Substitutions in a minibinder against a Serratia DUF4377 protein

The target is a DUF4377 domain-containing protein from Serratia.

Target sequence: MSQPVNKDGNHTEVLLVNSALVNCTGVAPMKCMQVRHSAQEPWGLFYTGIEGFTFEPGYNYRLKVQVTQVENPPADASSLRYTLIEQLEKNKA

Starting minibinder: HPSLADRLAETLIRRYRRRGLEGIARVFRRFAERHPQYAEMLDDIAEYMESLDSPEAVERFLEKLARFFAGMASPEEVREFIRLLAQ

Modelled complex:
């Protein structure tokens, strides 16, 4: 998921979460959630966690999250932090 | 004044030198119990560290890890991680 330089960092949004983790490369080889903002978008890799949310494989999720700007983010890391406000849906895949 | 990332890096490396990778993994497990959103990531990182082929490679990685985690996690979470590593 690409982020523009001047994107507003303090807002709420809805994330759709895929039922499966996939292999990805963060600070090390790891497994990432797949996330999108709508059914019209391709799945994107999600390299961080969502505070307050524990991913359980086998379920598709719709989450309402608070997004907060990270102070002085590393060059290759997400500039945003995510906190669960509400789990709107949890559907067995 | 050292940043939280610098403090975390120093603490990780000091613990590695004293307790090895097992010592790091124990803290990862304790931290993940309280912060389950990081559990899978910390398991993957612990496994990756086992694949590194020298103490110098581990220490270089721990410096990267500190920057990565300090940039991703809240300052409170980073301070808690530091406290657990220092025990």
């Amino acid at each position: 998921m690409s982020q523009p330089v001047n994107k507003d960092g303090n807002h709420t949004e809805v994330l759709l979460v895929n039922s499966a983790l996939v292999n990805c490369t963060g600070v090390a080889p790891m497994k990432c959630m797949q996330v999108r903002h709508s059914a019209q978008e391709p799945w994107g890799l999600f390299y961080t966690g969502i505070e307050g949310f524990t991913f359980e494989p086998g379920y598709n999720y719709r989450l309402k999250v608070q997004v907060t700007q990270v102070e002085n983010p590393p060059a290759d890391a997400s500039s945003l932090r995510y906190t669960l406000i509400e789990q709107l849906e949890k559907n067995k895949a | 004044h050292p940043s939280l990332a610098d403090r975390l890096a120093e603490t990780l490396i000091r613990r590695y030198r004293r307790r090895g990778l097992e010592g790091i993994a124990r803290v990862f497990r304790r931290f993940a119990e309280r912060h389950p959103q990081y559990a899978e990531m910390l398991d993957d990182i612990a496994e990756y560290m086992e694949s590194l082929d020298s103490p110098e490679a581990v220490e270089r990685f721990l410096e990267k890890l500190a920057r990565f985690f300090a940039g991703m996690a809240s300052p409170e979470e980073v301070r808690e991680f530091i406290r657990l590593l220092a025990q």

Every structure and binding outcome described here comes from computation rather than experiment.

The first step makes Y48R/F61V, in helices 3 and 4 of the binder. Predicted affinity falls. Y48 originally rests against target A28 and P29, and F61 against target V27 and A28, but the variant cannot be placed reliably on the target. Both aromatic rings over this small nonpolar patch are lost together, so their roles cannot be separated. The starting design remains the current lead.

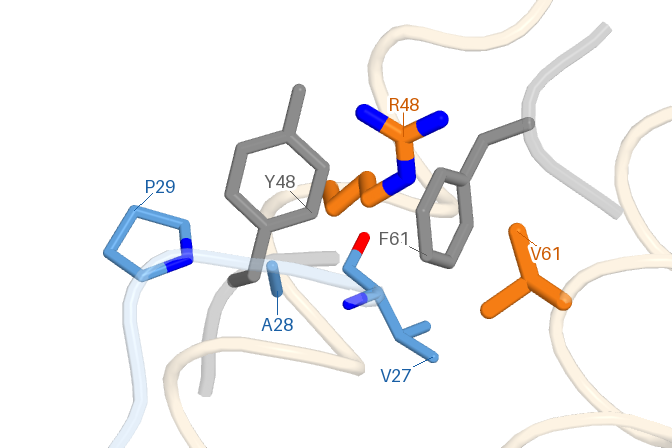
Y48R/F61V beside target V27, A28 and P29, with old side chains in gray, new ones in orange and target residues in blue. These views use one predicted model apiece and draw its polar contacts as dashes; the text follows the consensus of the predictions, so the two can differ.

Next comes E40I in helix 3, and computed binding goes up sharply. The glutamate lies against target K31 alone, whereas isoleucine keeps that contact and also reaches target L21. A branched hydrocarbon probably suits both the leucine and the nonpolar stem of the lysine. E40I is carried forward as the current lead.

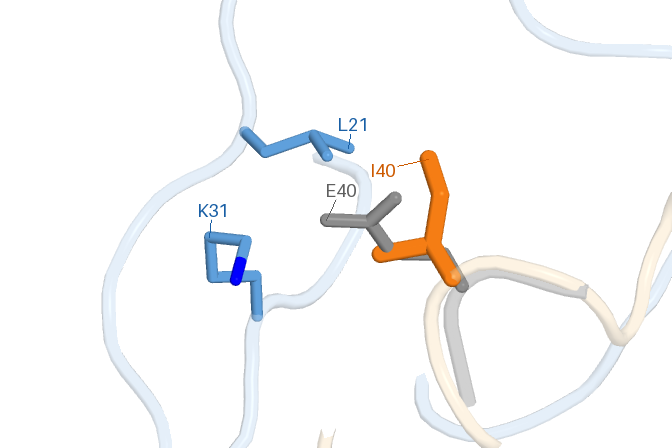
E40I with target L21 and K31.

Q37A/Y48W in helix 3, joined by R67Y in helix 4, is computed to be strongly unfavorable. In the lead, Q37 meets target G49 and I50, Y48 covers target A28 and P29, and R67 grazes target P74 and D76. The variant has no dependable binding geometry, leaving it unclear which change does the harm.

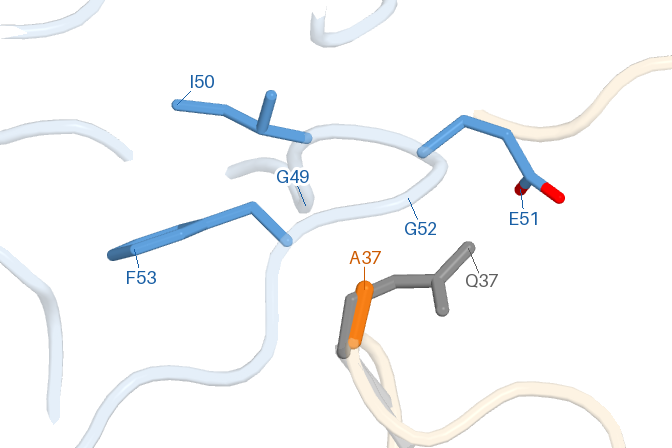
Q37A near the target loop from G49 to F53.

With F61V/M72L, both in helix 4, predicted affinity falls steeply. F61 had covered target V27 and A28, and M72 had leaned on target T48; now the modelled complex is too uncertain to read. Both replacements are hydrophobic, which suggests that size or shape matters for at least one of these positions.

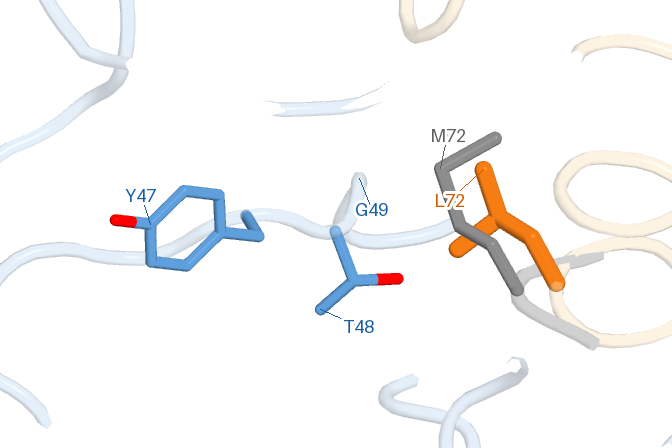
M72L beside target Y47, T48 and G49.

The next step pairs I40D in helix 3 with R67K in helix 4. Computed binding goes down a long way. Aspartate fails to hold the isoleucine's contacts with target L21 and K31, and lysine loses the arginine's light touch on target P74 and D76. The salt bridge from binder D44 to target K31 also disappears, as does the contact of binder S74 with target R81. A short, charged side chain is plausibly a poor partner for L21, though R67K may contribute.

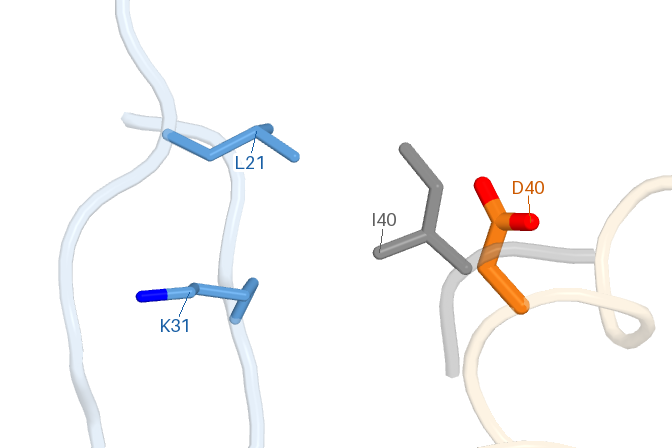
I40D with target L21 and K31.

Q37T, made alone in helix 3, is computed to be unfavorable. Glutamine sits firmly against target G49 and I50, while threonine only brushes those residues and target F53. In this background, the shorter side chain seems to fit the loop more loosely.

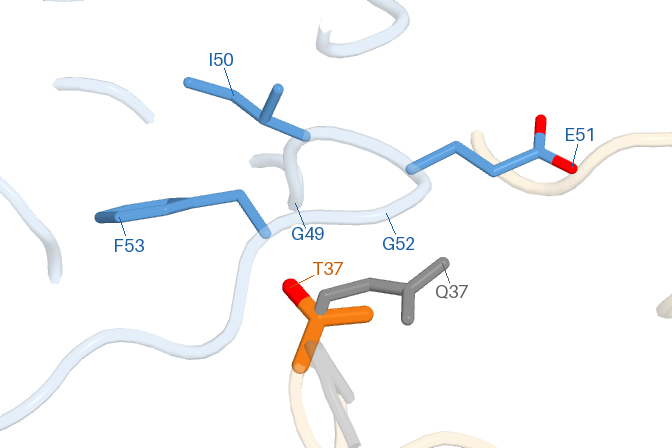
Q37T and the target loop from G49 to F53.

For Q37F/F61Q, predicted affinity falls by a wide margin. The substitutions put a ring where glutamine met target G49 and I50, and a polar amide where a ring covered target V27 and A28. Either could be a mismatch, and no trustworthy arrangement of the complex emerges to tell them apart.

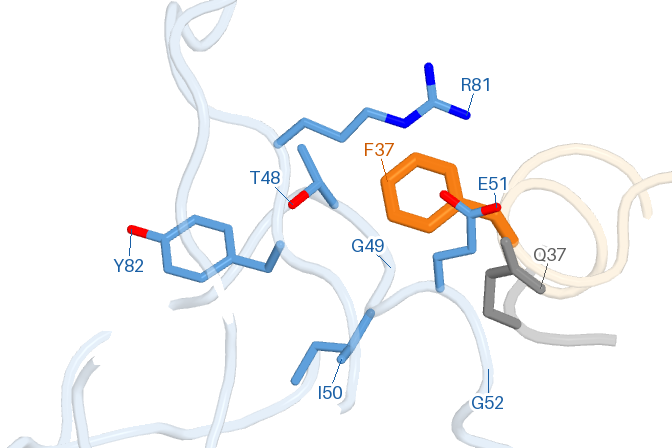
Q37F near target residues T48 to G52, R81 and Y82.

Returning to position 40 with I40Y, computed binding goes down. Tyrosine still reaches target L21 but gives up target K31, and binder D44 loses its salt bridge to that lysine. Touching L21 is evidently not enough: the bulky ring may disturb the neighboring charge pair that isoleucine accommodates.

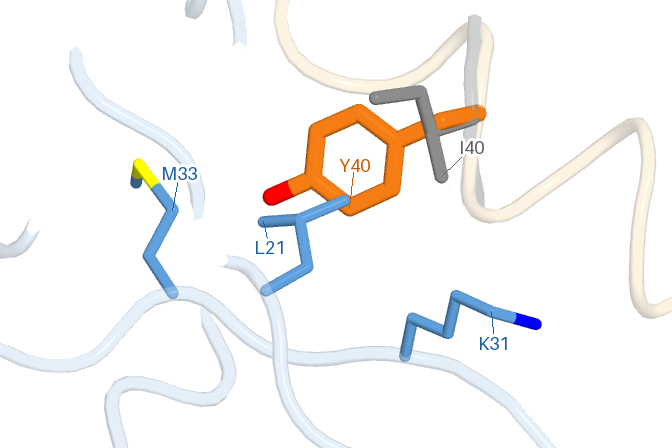
I40Y with target L21, K31 and M33.

Q37L/A70V, in helices 3 and 4, is computed to be unfavorable. Leucine keeps the glutamine's contact with target G49 but not with I50, and valine skims target P74 just as alanine does. Binder S74 also loses touch with target R81. The added hydrocarbon appears to find no new surface to cover.

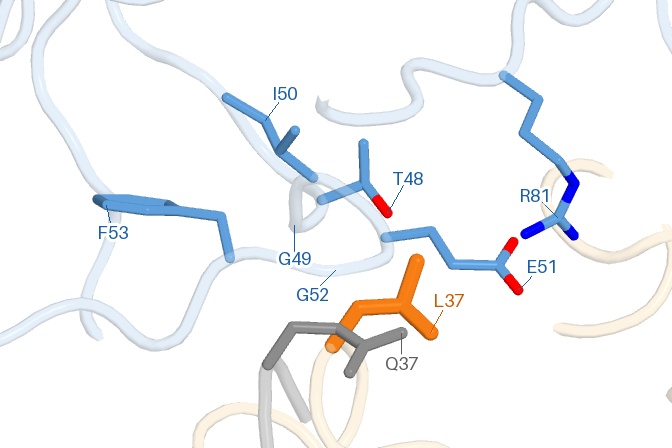
Q37L near target residues T48 to F53 and R81.

Predicted affinity falls heavily with I45A/L65I/F68L. In the lead, all three positions gather around target V27: I45 from helix 3, and L65 (only lightly) and F68 from helix 4, with F68 also meeting target M30. The variant finds no convincing placement. Shrinking two walls of this hydrophobic pocket probably leaves the valine poorly enclosed, although no single substitution can be blamed.

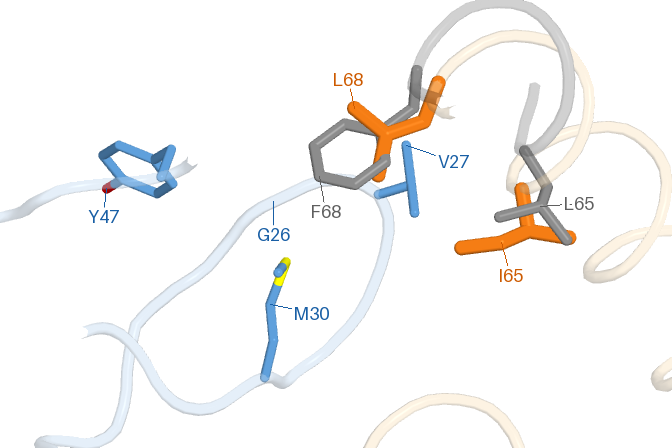
F68L and L65I around target G26, V27, M30 and Y47.

F61N changes one residue of helix 4, and computed binding goes down sharply. With a small polar amide replacing the ring over target V27 and A28, the binder can no longer be positioned with any certainty. This isolates position 61 and fits the earlier results with valine and glutamine there: the patch appears to need a large nonpolar cover.

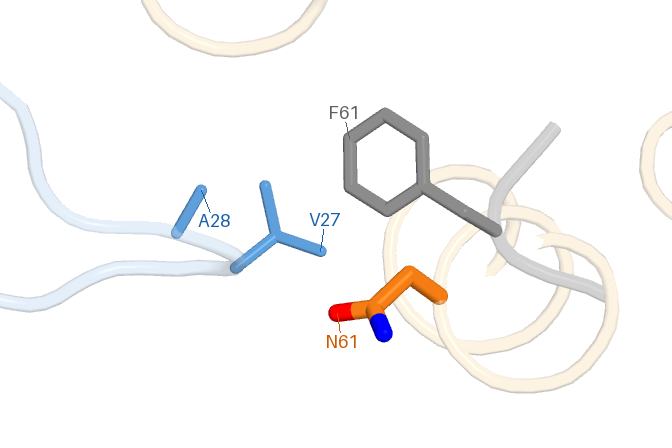
F61N beside target V27 and A28.

The combination of P36R in helix 3 and F68W in helix 4 is computed to be favorable. Arginine, like proline, only grazes target T54. Tryptophan stays against target V27 while losing target M30, and around it binder K64 and L65 settle onto V27 and binder M41 onto target T48. The larger ring may tighten the pocket, but its effect is not isolated. Both substitutions join E40I in the current lead.

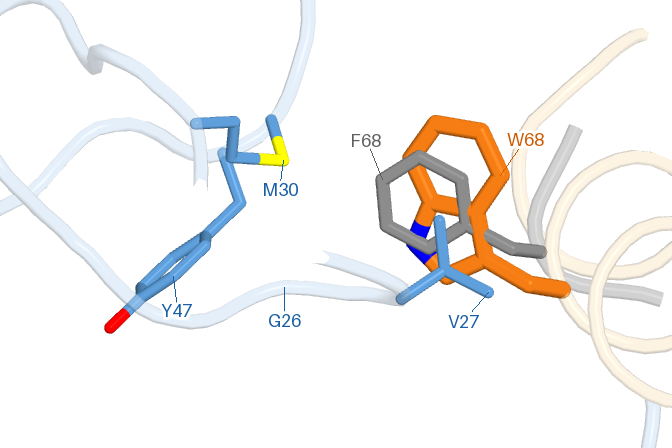
F68W with target G26, V27, M30 and Y47.

When R36P/Q37T restores the proline in helix 3 and shortens its neighbor, predicted affinity falls. Proline lies closer against target T54 than arginine does. Threonine keeps the glutamine's contacts with target G49, I50 and E51 and adds a hydrogen bond to the I50 backbone. These apparent gains do not explain the result.

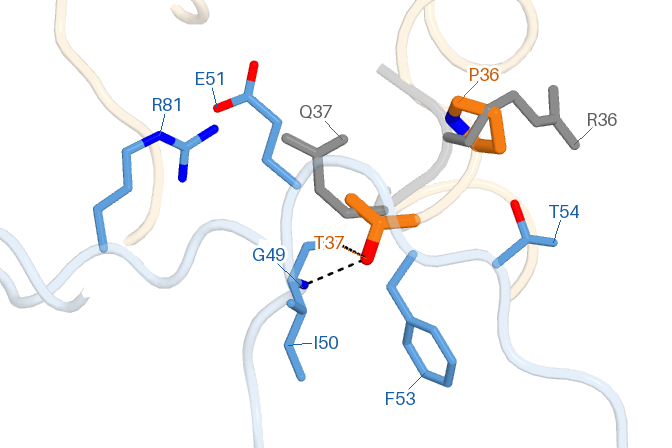
Q37T and R36P near target G49, I50, E51, F53 and T54.

R36P/Q37E/I40T, all in helix 3, is computed to be unfavorable. Position 36 stays at the fringe of target T54, and glutamate meets target G49, I50 and E51 as glutamine does, but now brings a negative charge near E51. Threonine at 40 trades target L21 for K31. Repulsion and the lost hydrophobic contact are both plausible causes.

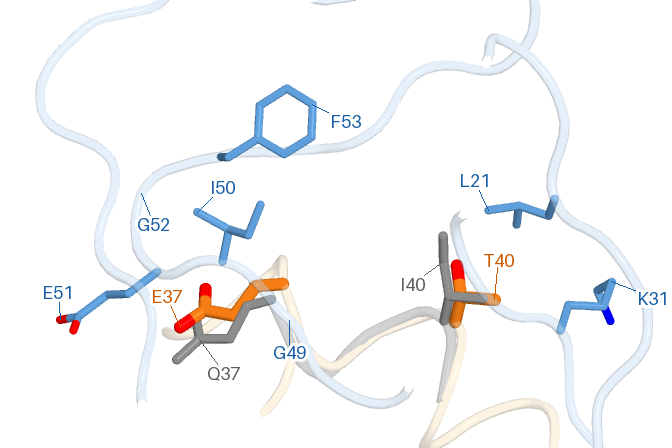
Q37E and I40T with target L21, K31 and the loop from G49 to F53.

The following step is H1S/Q37T/E77V, and computed binding goes up. Neither residue at the binder's N-terminus holds on to the target. T37 exchanges the glutamine's contacts with target G49, I50 and E51 for hydrogen bonds to the backbone of target G52 and F53. In helix 5, valine removes a negative charge close to target E51 and only brushes that residue. Binder Y38 gains a hydrogen bond to E51, and binder R67 now lies against target P74 and forms a salt bridge with target D76, while binder M41 and L65 loosen from target T48 and V27.

Since Q37T is part of two earlier unfavorable steps, its value may depend on its surroundings, or the gain may come from elsewhere, such as relief of the repulsion at E51. All three substitutions pass into the current lead.

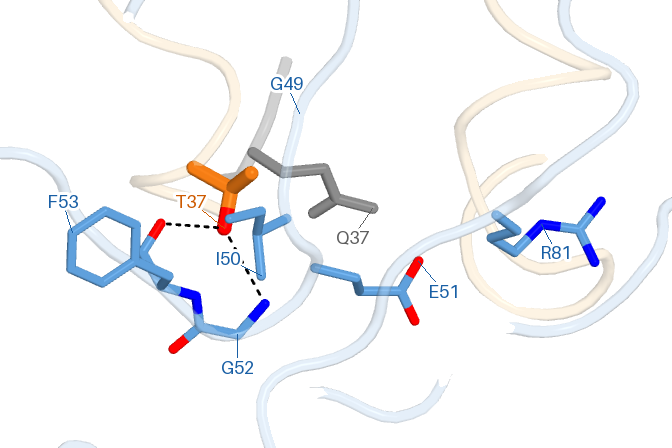
Q37T near the target loop from G49 to F53 and target R81.

L65F/R67Y, in helix 4, is computed to be very unfavorable. Phenylalanine touches target V27 no more firmly than leucine. Tyrosine keeps the contact with target P74 but cannot replace the arginine's salt bridge to target D76. That loss is a likely contributor, and a new contact between binder W68 and target M30 does not make up the difference.

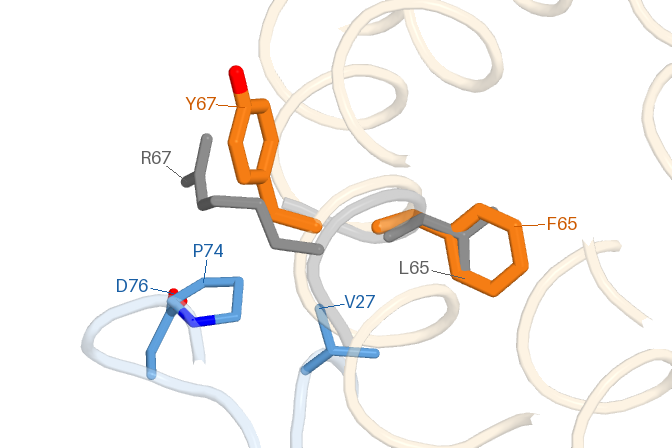
R67Y and L65F with target V27, P74 and D76.

Predicted affinity falls markedly for D44L/V77I. In helix 3, D44 lies against target M30 and grips target K31 through both a backbone hydrogen bond and a salt bridge. Leucine touches both residues but can make neither bond, while isoleucine in helix 5 grazes target E51 much as valine does. Binder R67 also lets go of target P74 and D76, and binder T37 swaps its bond to target G52 for one to I50. Losing the aspartate's polar bonds is the likeliest explanation, though it is not tested alone.

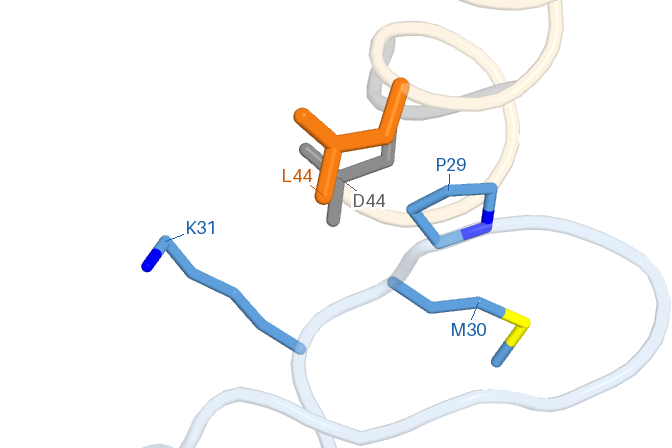
D44L beside target P29, M30 and K31.

With D44S/I45K/Y48K along helix 3, computed binding goes down drastically. The substitutions remove the charge that pairs with target K31 and put lysines where nonpolar surfaces met target V27, A28 and P29. No reliable complex is predicted, perhaps because this face now offers positive charge to hydrophobic residues and a lysine.

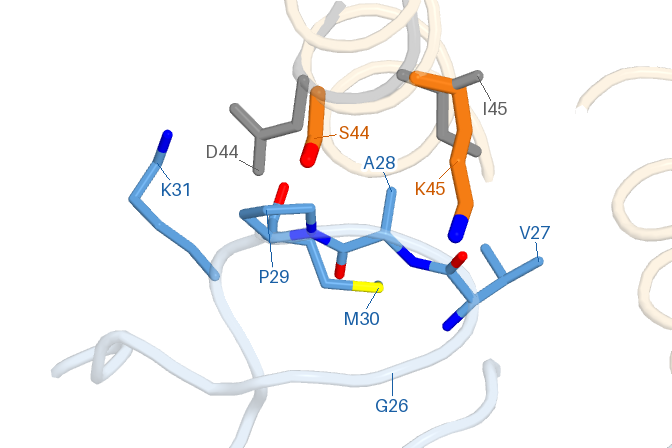
D44S and I45K near target residues G26 to K31, with the variant laid onto the earlier design's pose.

W68L/M72L/S74Y, in helix 4 and the loop after it, is computed to be strongly unfavorable. W68 had met target V27 and hydrogen-bonded to the target Y47 backbone; leucine meets target M30 instead. Position 72 moves from target T48 and G49 to M30 and Y47, with a backbone hydrogen bond to T48. Tyrosine at 74 abandons the serine's hydrogen bonds to target E51 for the backbone of target G49 and Y82 and a contact with R81. The whole binder shifts, gaining a salt bridge from its E76 to target R81 but losing the bonds from its T37 to target G52 and its Y38 to E51. The new contacts apparently cannot replace the old ones.

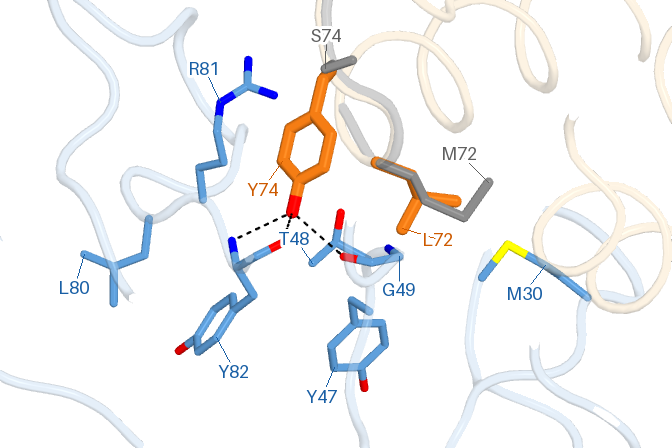
S74Y and M72L near target M30, Y47 to G49 and L80 to Y82, with the old binder laid onto the new pose.

The best design overall carries H1S/P36R/Q37T/E40I/F68W/E77V. Its predicted binding is far better than that of the starting design, and its interface is modelled with confidence.

Final minibinder: SPSLADRLAETLIRRYRRRGLEGIARVFRRFAERHRTYAIMLDDIAEYMESLDSPEAVERFLEKLARWFAGMASPEVVREFIRLLAQ

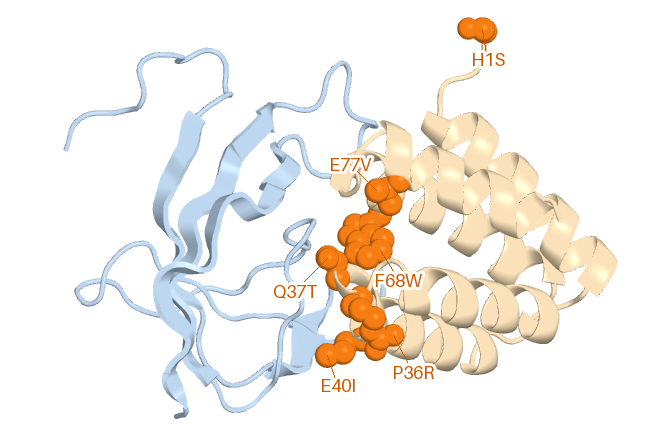
The final complex, with the target in pale blue, the binder in pale orange and side chains that differ from the start as orange spheres.

The predictions favor a binder that encloses the target's nonpolar V27, A28 and P29. Binder I45, Y48, F61, K64 and W68 do this, with M41 against target M30 and M72 against target T48 and G49. The evidence is clearest for keeping a large nonpolar ring at 61. Combinations that shrink these residues or add charge among them fare poorly.

Beside that patch, the predictions favor isoleucine at binder position 40, against target L21, and aspartate at 44, bonded to the side chain and backbone of target K31. Every variant with a charged, polar or aromatic residue at 40 does worse than its isoleucine counterpart.

Around the edge, the favored design makes specific polar contacts. Binder R67 pairs with target D76, the backbone of binder A70 and A73 bonds to target R81, and binder Y38 and S74 offer hydroxyl groups to target E51. T37 bonds to the target backbone at G52 and F53, though threonine appears in a favorable step only alongside other substitutions. On these predictions, it is best to avoid acidic side chains near target E51 and hydrophobic replacements for the residues that form salt bridges.